# Designing a minibinder for bacterial phosphopantetheine adenylyltransferase

Target: MTLGLYAGSFDPITKGHLDIVQRAASIAGKLVLAVFDTPSKGLLFSTNERLQLCQSAVAGMKNVEVAKFSGLLVEFARSINANFMIRGLRNITDLDYEVAMLMMNRKLNPRVDTIFLYTSQEYQSISSSLIKEVASFGGDITDLVTKDVAQALKSKLSAQAQ

Starting binder: GEFSEAAREFLRYLAIGVRAQLGYIEDFDPDDEEQIARTARKVADYLRRRMGGEIEIPSDEVIDELIEAVVEAYGPELQELIFAR

Structure prediction before any mutation:
Amino acid sequence: MTLGLYAGSFDPITKGHLDIVQRAASIAGKLVLAVFDTPSKGLLFSTNERLQLCQSAVAGMKNVEVAKFSGLLVEFARSINANFMIRGLRNITDLDYEVAMLMMNRKLNPRVDTIFLYTSQEYQSISSSLIKEVASFGGDITDLVTKDVAQALKSKLSAQAQ
Amino acid sequence: GEFSEAAREFLRYLAIGVRAQLGYIEDFDPDDEEQIARTARKVADYLRRRMGGEIEIPSDEVIDELIEAVVEAYGPELQELIFAR
């Protein structure tokens, strides 16, 4: 059984992230969707909120588990015996750079490969930052996120306006 | 300043490790120098623990200078550290 690892802040998880999750889960025996539990500037949601939104988004996927991690991703990957890490690609503007990163990453953790999944064209222009910005202007983001994420954005942004 | 060949090799692994770690944070602010430095310290400690048989480990003082170089270059300039010879 192969264990894949897809990590990120997911602040919040988007349909672009879910596209990658679904495709990674179709090729791995098990996928860990790992939420980065380290304070960072600009995060809208707490770690627990991001975990719950991720869990809700993947609830129908039997081989996907949500976890949090802190510290180095390479050490977390080793601790769970991950076979490969997943990276989503939005465009190929610096393929040589990504290949060099892959080669050097293998020196850091020789037991873990990296698999690149090309982001579906309909999601290439979205990010958590863009979605948060559009929502803050009152824009409609309902096609870009889950219903639970849309409700969480509305609630969070209303509380911040107070 | 100029770094020895061993220090430049360590710098490349350090830069790559930091970029790999922080690259999983969508929307990471490249001006968050404190988080870049903390991450670089963790990566340097990892390299010391796991890579000592593979690469030469610089002194702590040199490592501190390399961390500062990564913090300063993070973002578009980091590729220059990684691919410079």

All structures and binding outcomes here are computed predictions, not experimental measurements.

## Helices 1, 2 and 4 of the binder

Q: What do the binder substitutions Ile16→Tyr, Ile25→Lys and Gln35→Trp do together?

A: Predicted binding is sharply reduced. Tyr16 keeps the target's Met104 but trades Met101 for Ala100. Position 25 leaves the target's Phe36, position 35 loses its hydrogen bond to Ser40, and the binder settles differently. No single substitution can be blamed. The starting design remains the template, the best so far, on which the next is built.

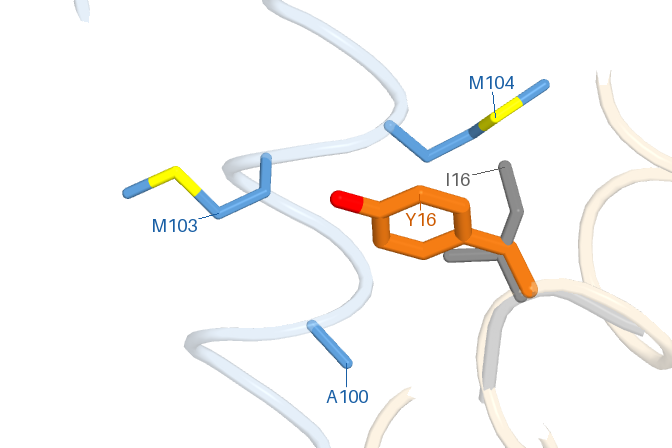
Ile16→Tyr near the target's Ala100, Met103 and Met104, with the old binder overlaid on the new pose (old side chain gray, new orange, target blue). Each close-up shows one of several predicted models, with close polar atoms joined by dashes; the text follows the consensus of the predictions, so the two can differ.

Q: What about Arg50→Gln in helix 2?

A: Predicted binding is essentially unchanged, and the template stays. Arg50 lies near the target's like-charged Arg78, which Gln50 only grazes. Removing that repulsion is apparently not enough.

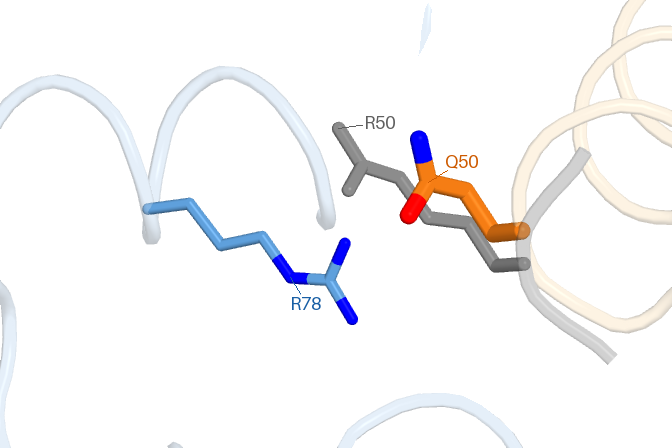
Arg50→Gln beside the target's Arg78.

Q: How does a design with Gly23→Ser, Arg50→His and Gln79→Arg fare?

A: It outperforms the template in silico and replaces it. Ser23 hydrogen-bonds to the target's Arg87, where glycine made no lasting contact, and His50 hydrogen-bonds to Arg78. In helix 4, Arg79 keeps contact with the target's Tyr97 and adds a salt bridge to Asp96. Each finds a complementary partner, though their contributions cannot be separated.

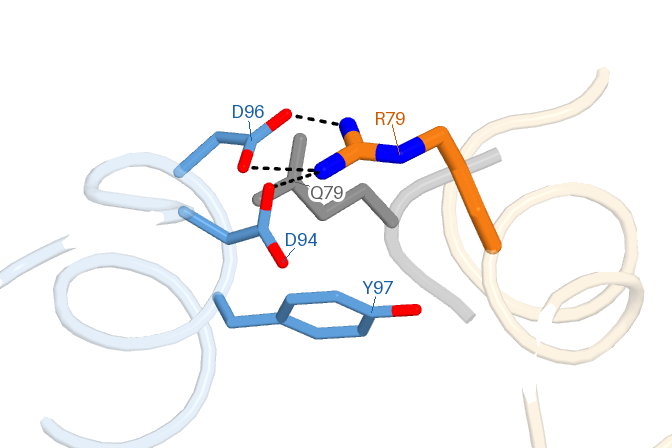
Gln79→Arg with the target's Asp94, Asp96 and Tyr97.

Q: Next come Asp32→Trp, Tyr46→Trp and Arg79→Tyr. What happens?

A: The design underperforms badly in silico and is dropped. Position 32 loses the target's Lys41. Trp46 covers the same patch as tyrosine but lacks its hydrogen bond to the target's Arg78, and Tyr79 cannot keep the Asp96 salt bridge. The binder also moves, so both lost polar pairings and added bulk may matter.

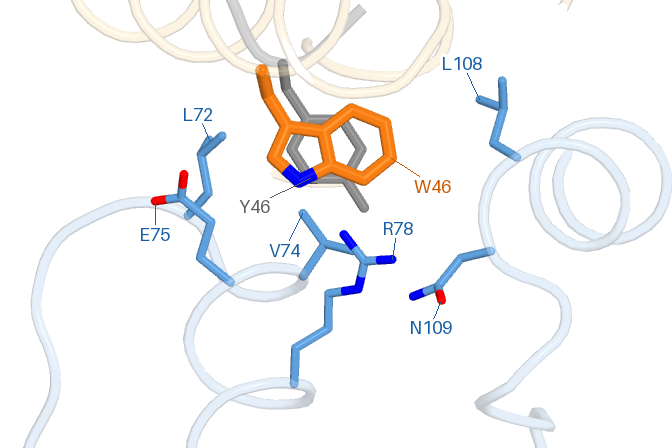
Tyr46→Trp among the target's Leu72, Val74, Glu75, Arg78 and Leu108.

## Helix 1 and its surroundings

Q: What does Tyr24→Leu do alone?

A: Predicted binding is improved, making this the template. Tyrosine touched the target's Ala7 and Leu73 and hydrogen-bonded to Arg87. Leucine gives up that bond but also reaches Gly8, Phe36 and Phe69, while its backbone still binds Ser9. A compact, branched side chain seems to fit this hydrophobic pocket better.

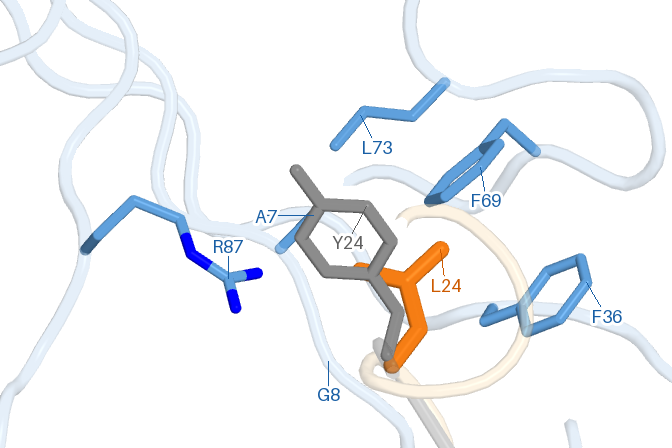
Tyr24→Leu among the target's Ala7, Gly8, Phe36, Phe69, Leu73 and Arg87.

Q: And Ala20→Phe with Gly52→Pro?

A: Predicted binding is improved, and both join the template. Alanine reached only the target's Met101; the ring also meets Leu73, Val74, Met85 and Arg87, plausibly filling a largely nonpolar hollow. Pro52 rests against the target's Lys107, which glycine did not. Either substitution, or both, could be responsible.

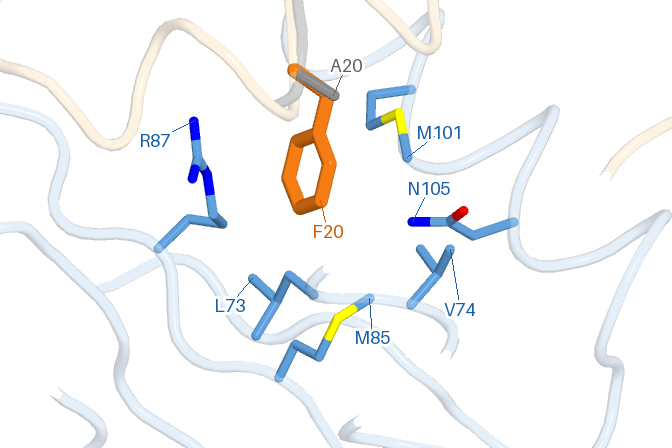
Ala20→Phe among the target's Leu73, Val74, Met85, Arg87 and Met101.

Q: What follows from Tyr13→Leu, Phe20→Ile and Lys42→Trp?

A: This design underperforms in silico and is set aside. Leu13 keeps the target's Met104 but loses Lys107, and Ile20, like alanine, reaches only Met101. Trp42 adds the target's Gly71 to its Leu72 contact. The result fits a preference for a ring at position 20 without isolating it.

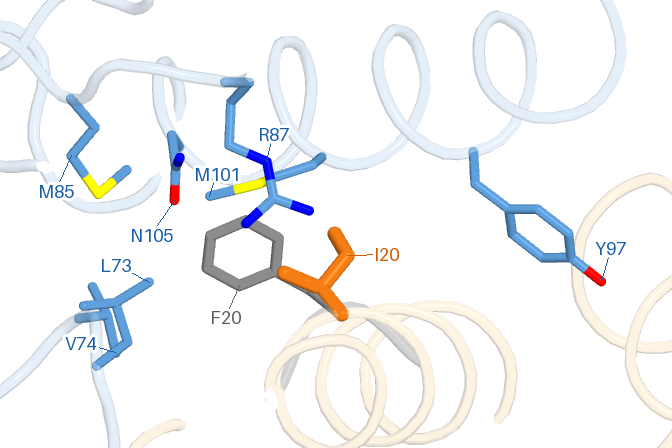
Phe20→Ile near the target's Leu73, Val74, Met85, Arg87 and Met101.

Q: Does Gln21→Asn make a difference?

A: Predicted binding is about the same, so the template keeps glutamine. Both amides hydrogen-bond to the target's backbone at Gly71 and Leu73 and touch Leu72. Either length seems to serve.

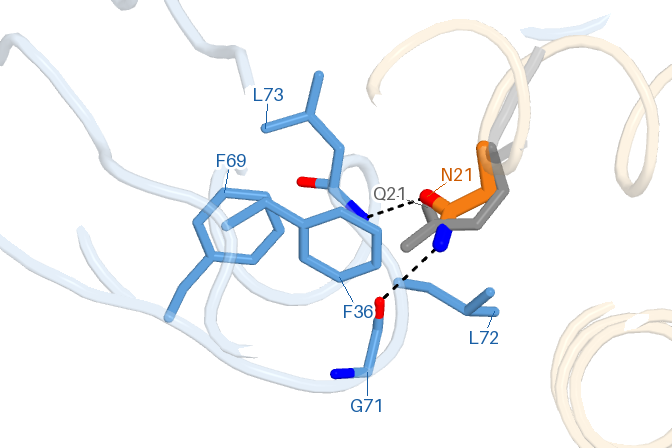
Gln21→Asn beside the target's Gly71, Leu72 and Leu73.

Q: How do Ile16→Leu, Leu24→Phe and Asp29→Arg compare with the template?

A: Predicted binding is reduced, and none is kept. Leu16 preserves contact with the target's Ala100, Met101 and Met104. Phe24 misses the target's Phe36 and Phe69, much as tyrosine did, and Arg29 forfeits a salt bridge to Lys41. A poorer pocket fit is a plausible cause, though not isolated.

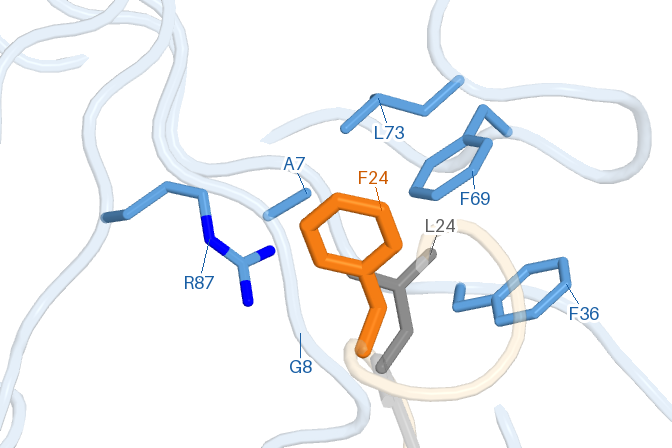
Leu24→Phe near the target's Ala7, Phe36, Phe69 and Leu73.

## The binder's loops and neighbouring helices

Q: What happens with Asp27→Asn?

A: The design matches the template in silico and is not adopted. Both side chains hydrogen-bond to the target's Ser129, suggesting that the charge is dispensable.

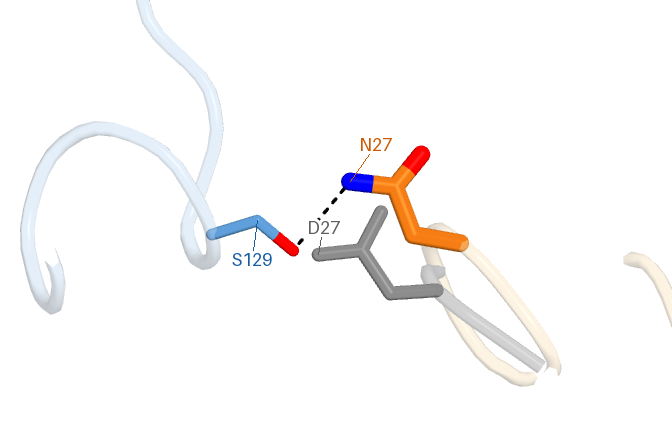
Asp27→Asn beside the target's Ser129.

Q: And with Gly75→Asp, in a later loop?

A: Predicted binding is reduced, so glycine stays. It only brushes the target's Tyr97, and aspartate holds no contact. Elsewhere, the binder's Arg19 loses its salt bridge to the target's Asp94, and Phe83 leaves Ala100. Local contacts explain little; perhaps the loop needs glycine's backbone freedom.

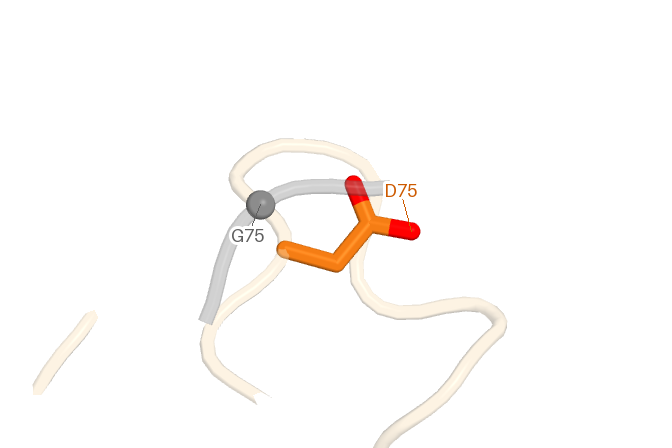
Gly75→Asp, with no target residue close enough to draw.

Q: What is the effect of Asp29→Ala?

A: Predicted binding is effectively unchanged, as is the template. The salt bridge to the target's Lys41 disappears, so it seems to contribute little. That strengthens the suspicion about Phe24 earlier, although arginine at 29 could carry its own penalty.

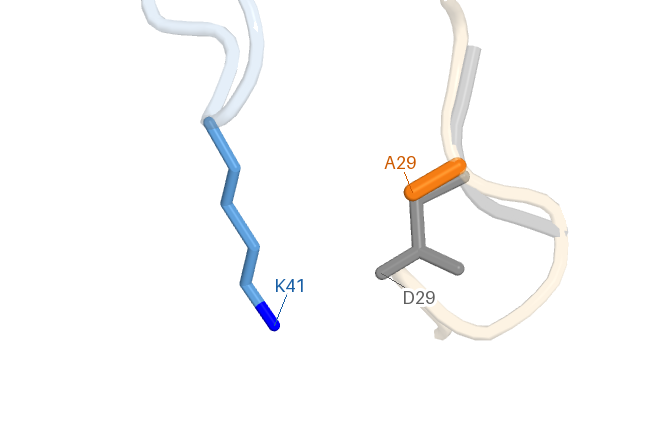
Asp29→Ala beside the target's Lys41.

Q: Now consider Arg49→Glu with Phe83→Trp. How does the pair fare?

A: It performs about level with the template in silico and is not retained. Position 49 loses its salt bridge to the target's Glu75, while Trp83 keeps Asp96 and Tyr97 but leaves Ala100. Both positions look tolerant, unless opposing effects cancel.

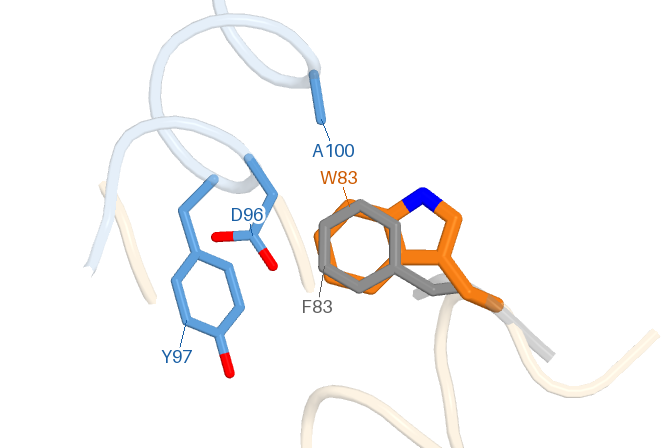
Phe83→Trp near the target's Asp96, Tyr97 and Ala100.

Q: What about Lys42→Asn, Tyr46→Val and Leu47→Phe in helix 2?

A: The design underperforms in silico, and the template stands. Asn42 still touches the target's Leu72. Val46 keeps Leu72, Glu75 and Leu108 but loses Val74. Phe47 lies against the target's Met104 and Leu108, where leucine only skimmed the latter. That added contact may not offset the other changes.

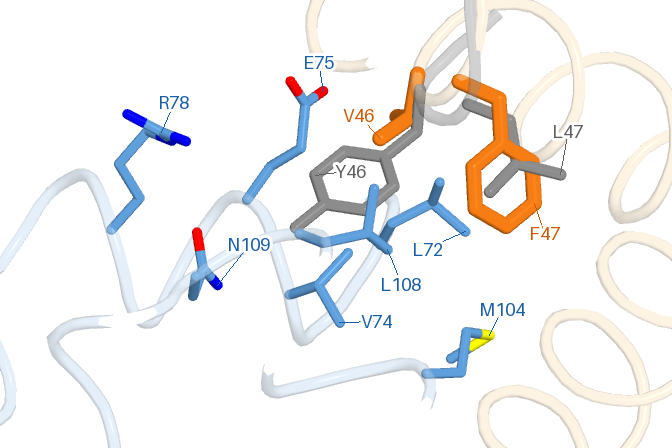
Tyr46→Val and Leu47→Phe near the target's Leu72, Val74, Glu75, Met104 and Leu108.

Q: What does Gln21→Asn do alongside Glu26→Trp?

A: Predicted binding is greatly reduced, and the design is discarded. Asn21 keeps its contacts and was neutral alone, which points to position 26. Glutamate forms a salt bridge with the target's Arg90 and hydrogen-bonds to Ser127 and Ser128. Tryptophan merely leans on Arg90 and Ser127, apparently a poor exchange at so polar a site.

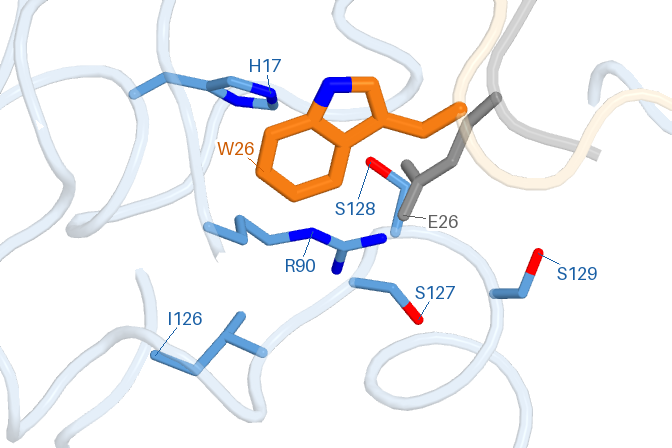
Glu26→Trp near the target's Arg90, Ser127, Ser128 and Ser129.

## The whole interface

The best design carries Ala20→Phe, Gly23→Ser, Tyr24→Leu, Arg50→His, Gly52→Pro and Gln79→Arg, and far outperforms the starting binder in silico.

Final binder: GEFSEAAREFLRYLAIGVRFQLSLIEDFDPDDEEQIARTARKVADYLRRHMPGEIEIPSDEVIDELIEAVVEAYGPELRELIFAR

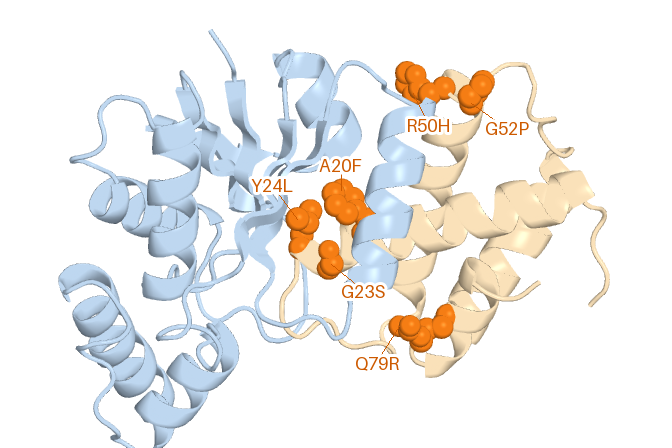
The final complex, with the target pale blue, the binder pale orange and side chains that differ from the start as orange spheres.

What does this target want? The predictions most clearly favor leucine at binder position 24, against the target's Phe36, Phe69 and Leu73, and glutamate at 26, facing Arg90, Ser127 and Ser128. An amide of either length at 21 suits the target's backbone at Gly71 and Leu73.

Less certainly, since these changed in groups, they favor phenylalanine at binder position 20, serine at 23, histidine at 50, proline at 52, and arginine at 79 opposite the target's Asp96. The binder's Tyr13, Ile16 and Tyr46 cover the surface around the target's Met104 and Leu108 and appear worth keeping.

The charges at binder positions 27 and 29, and possibly 49, look optional. The predictions argue against aromatic rings at 24, tryptophan at 26 and aspartate at 75.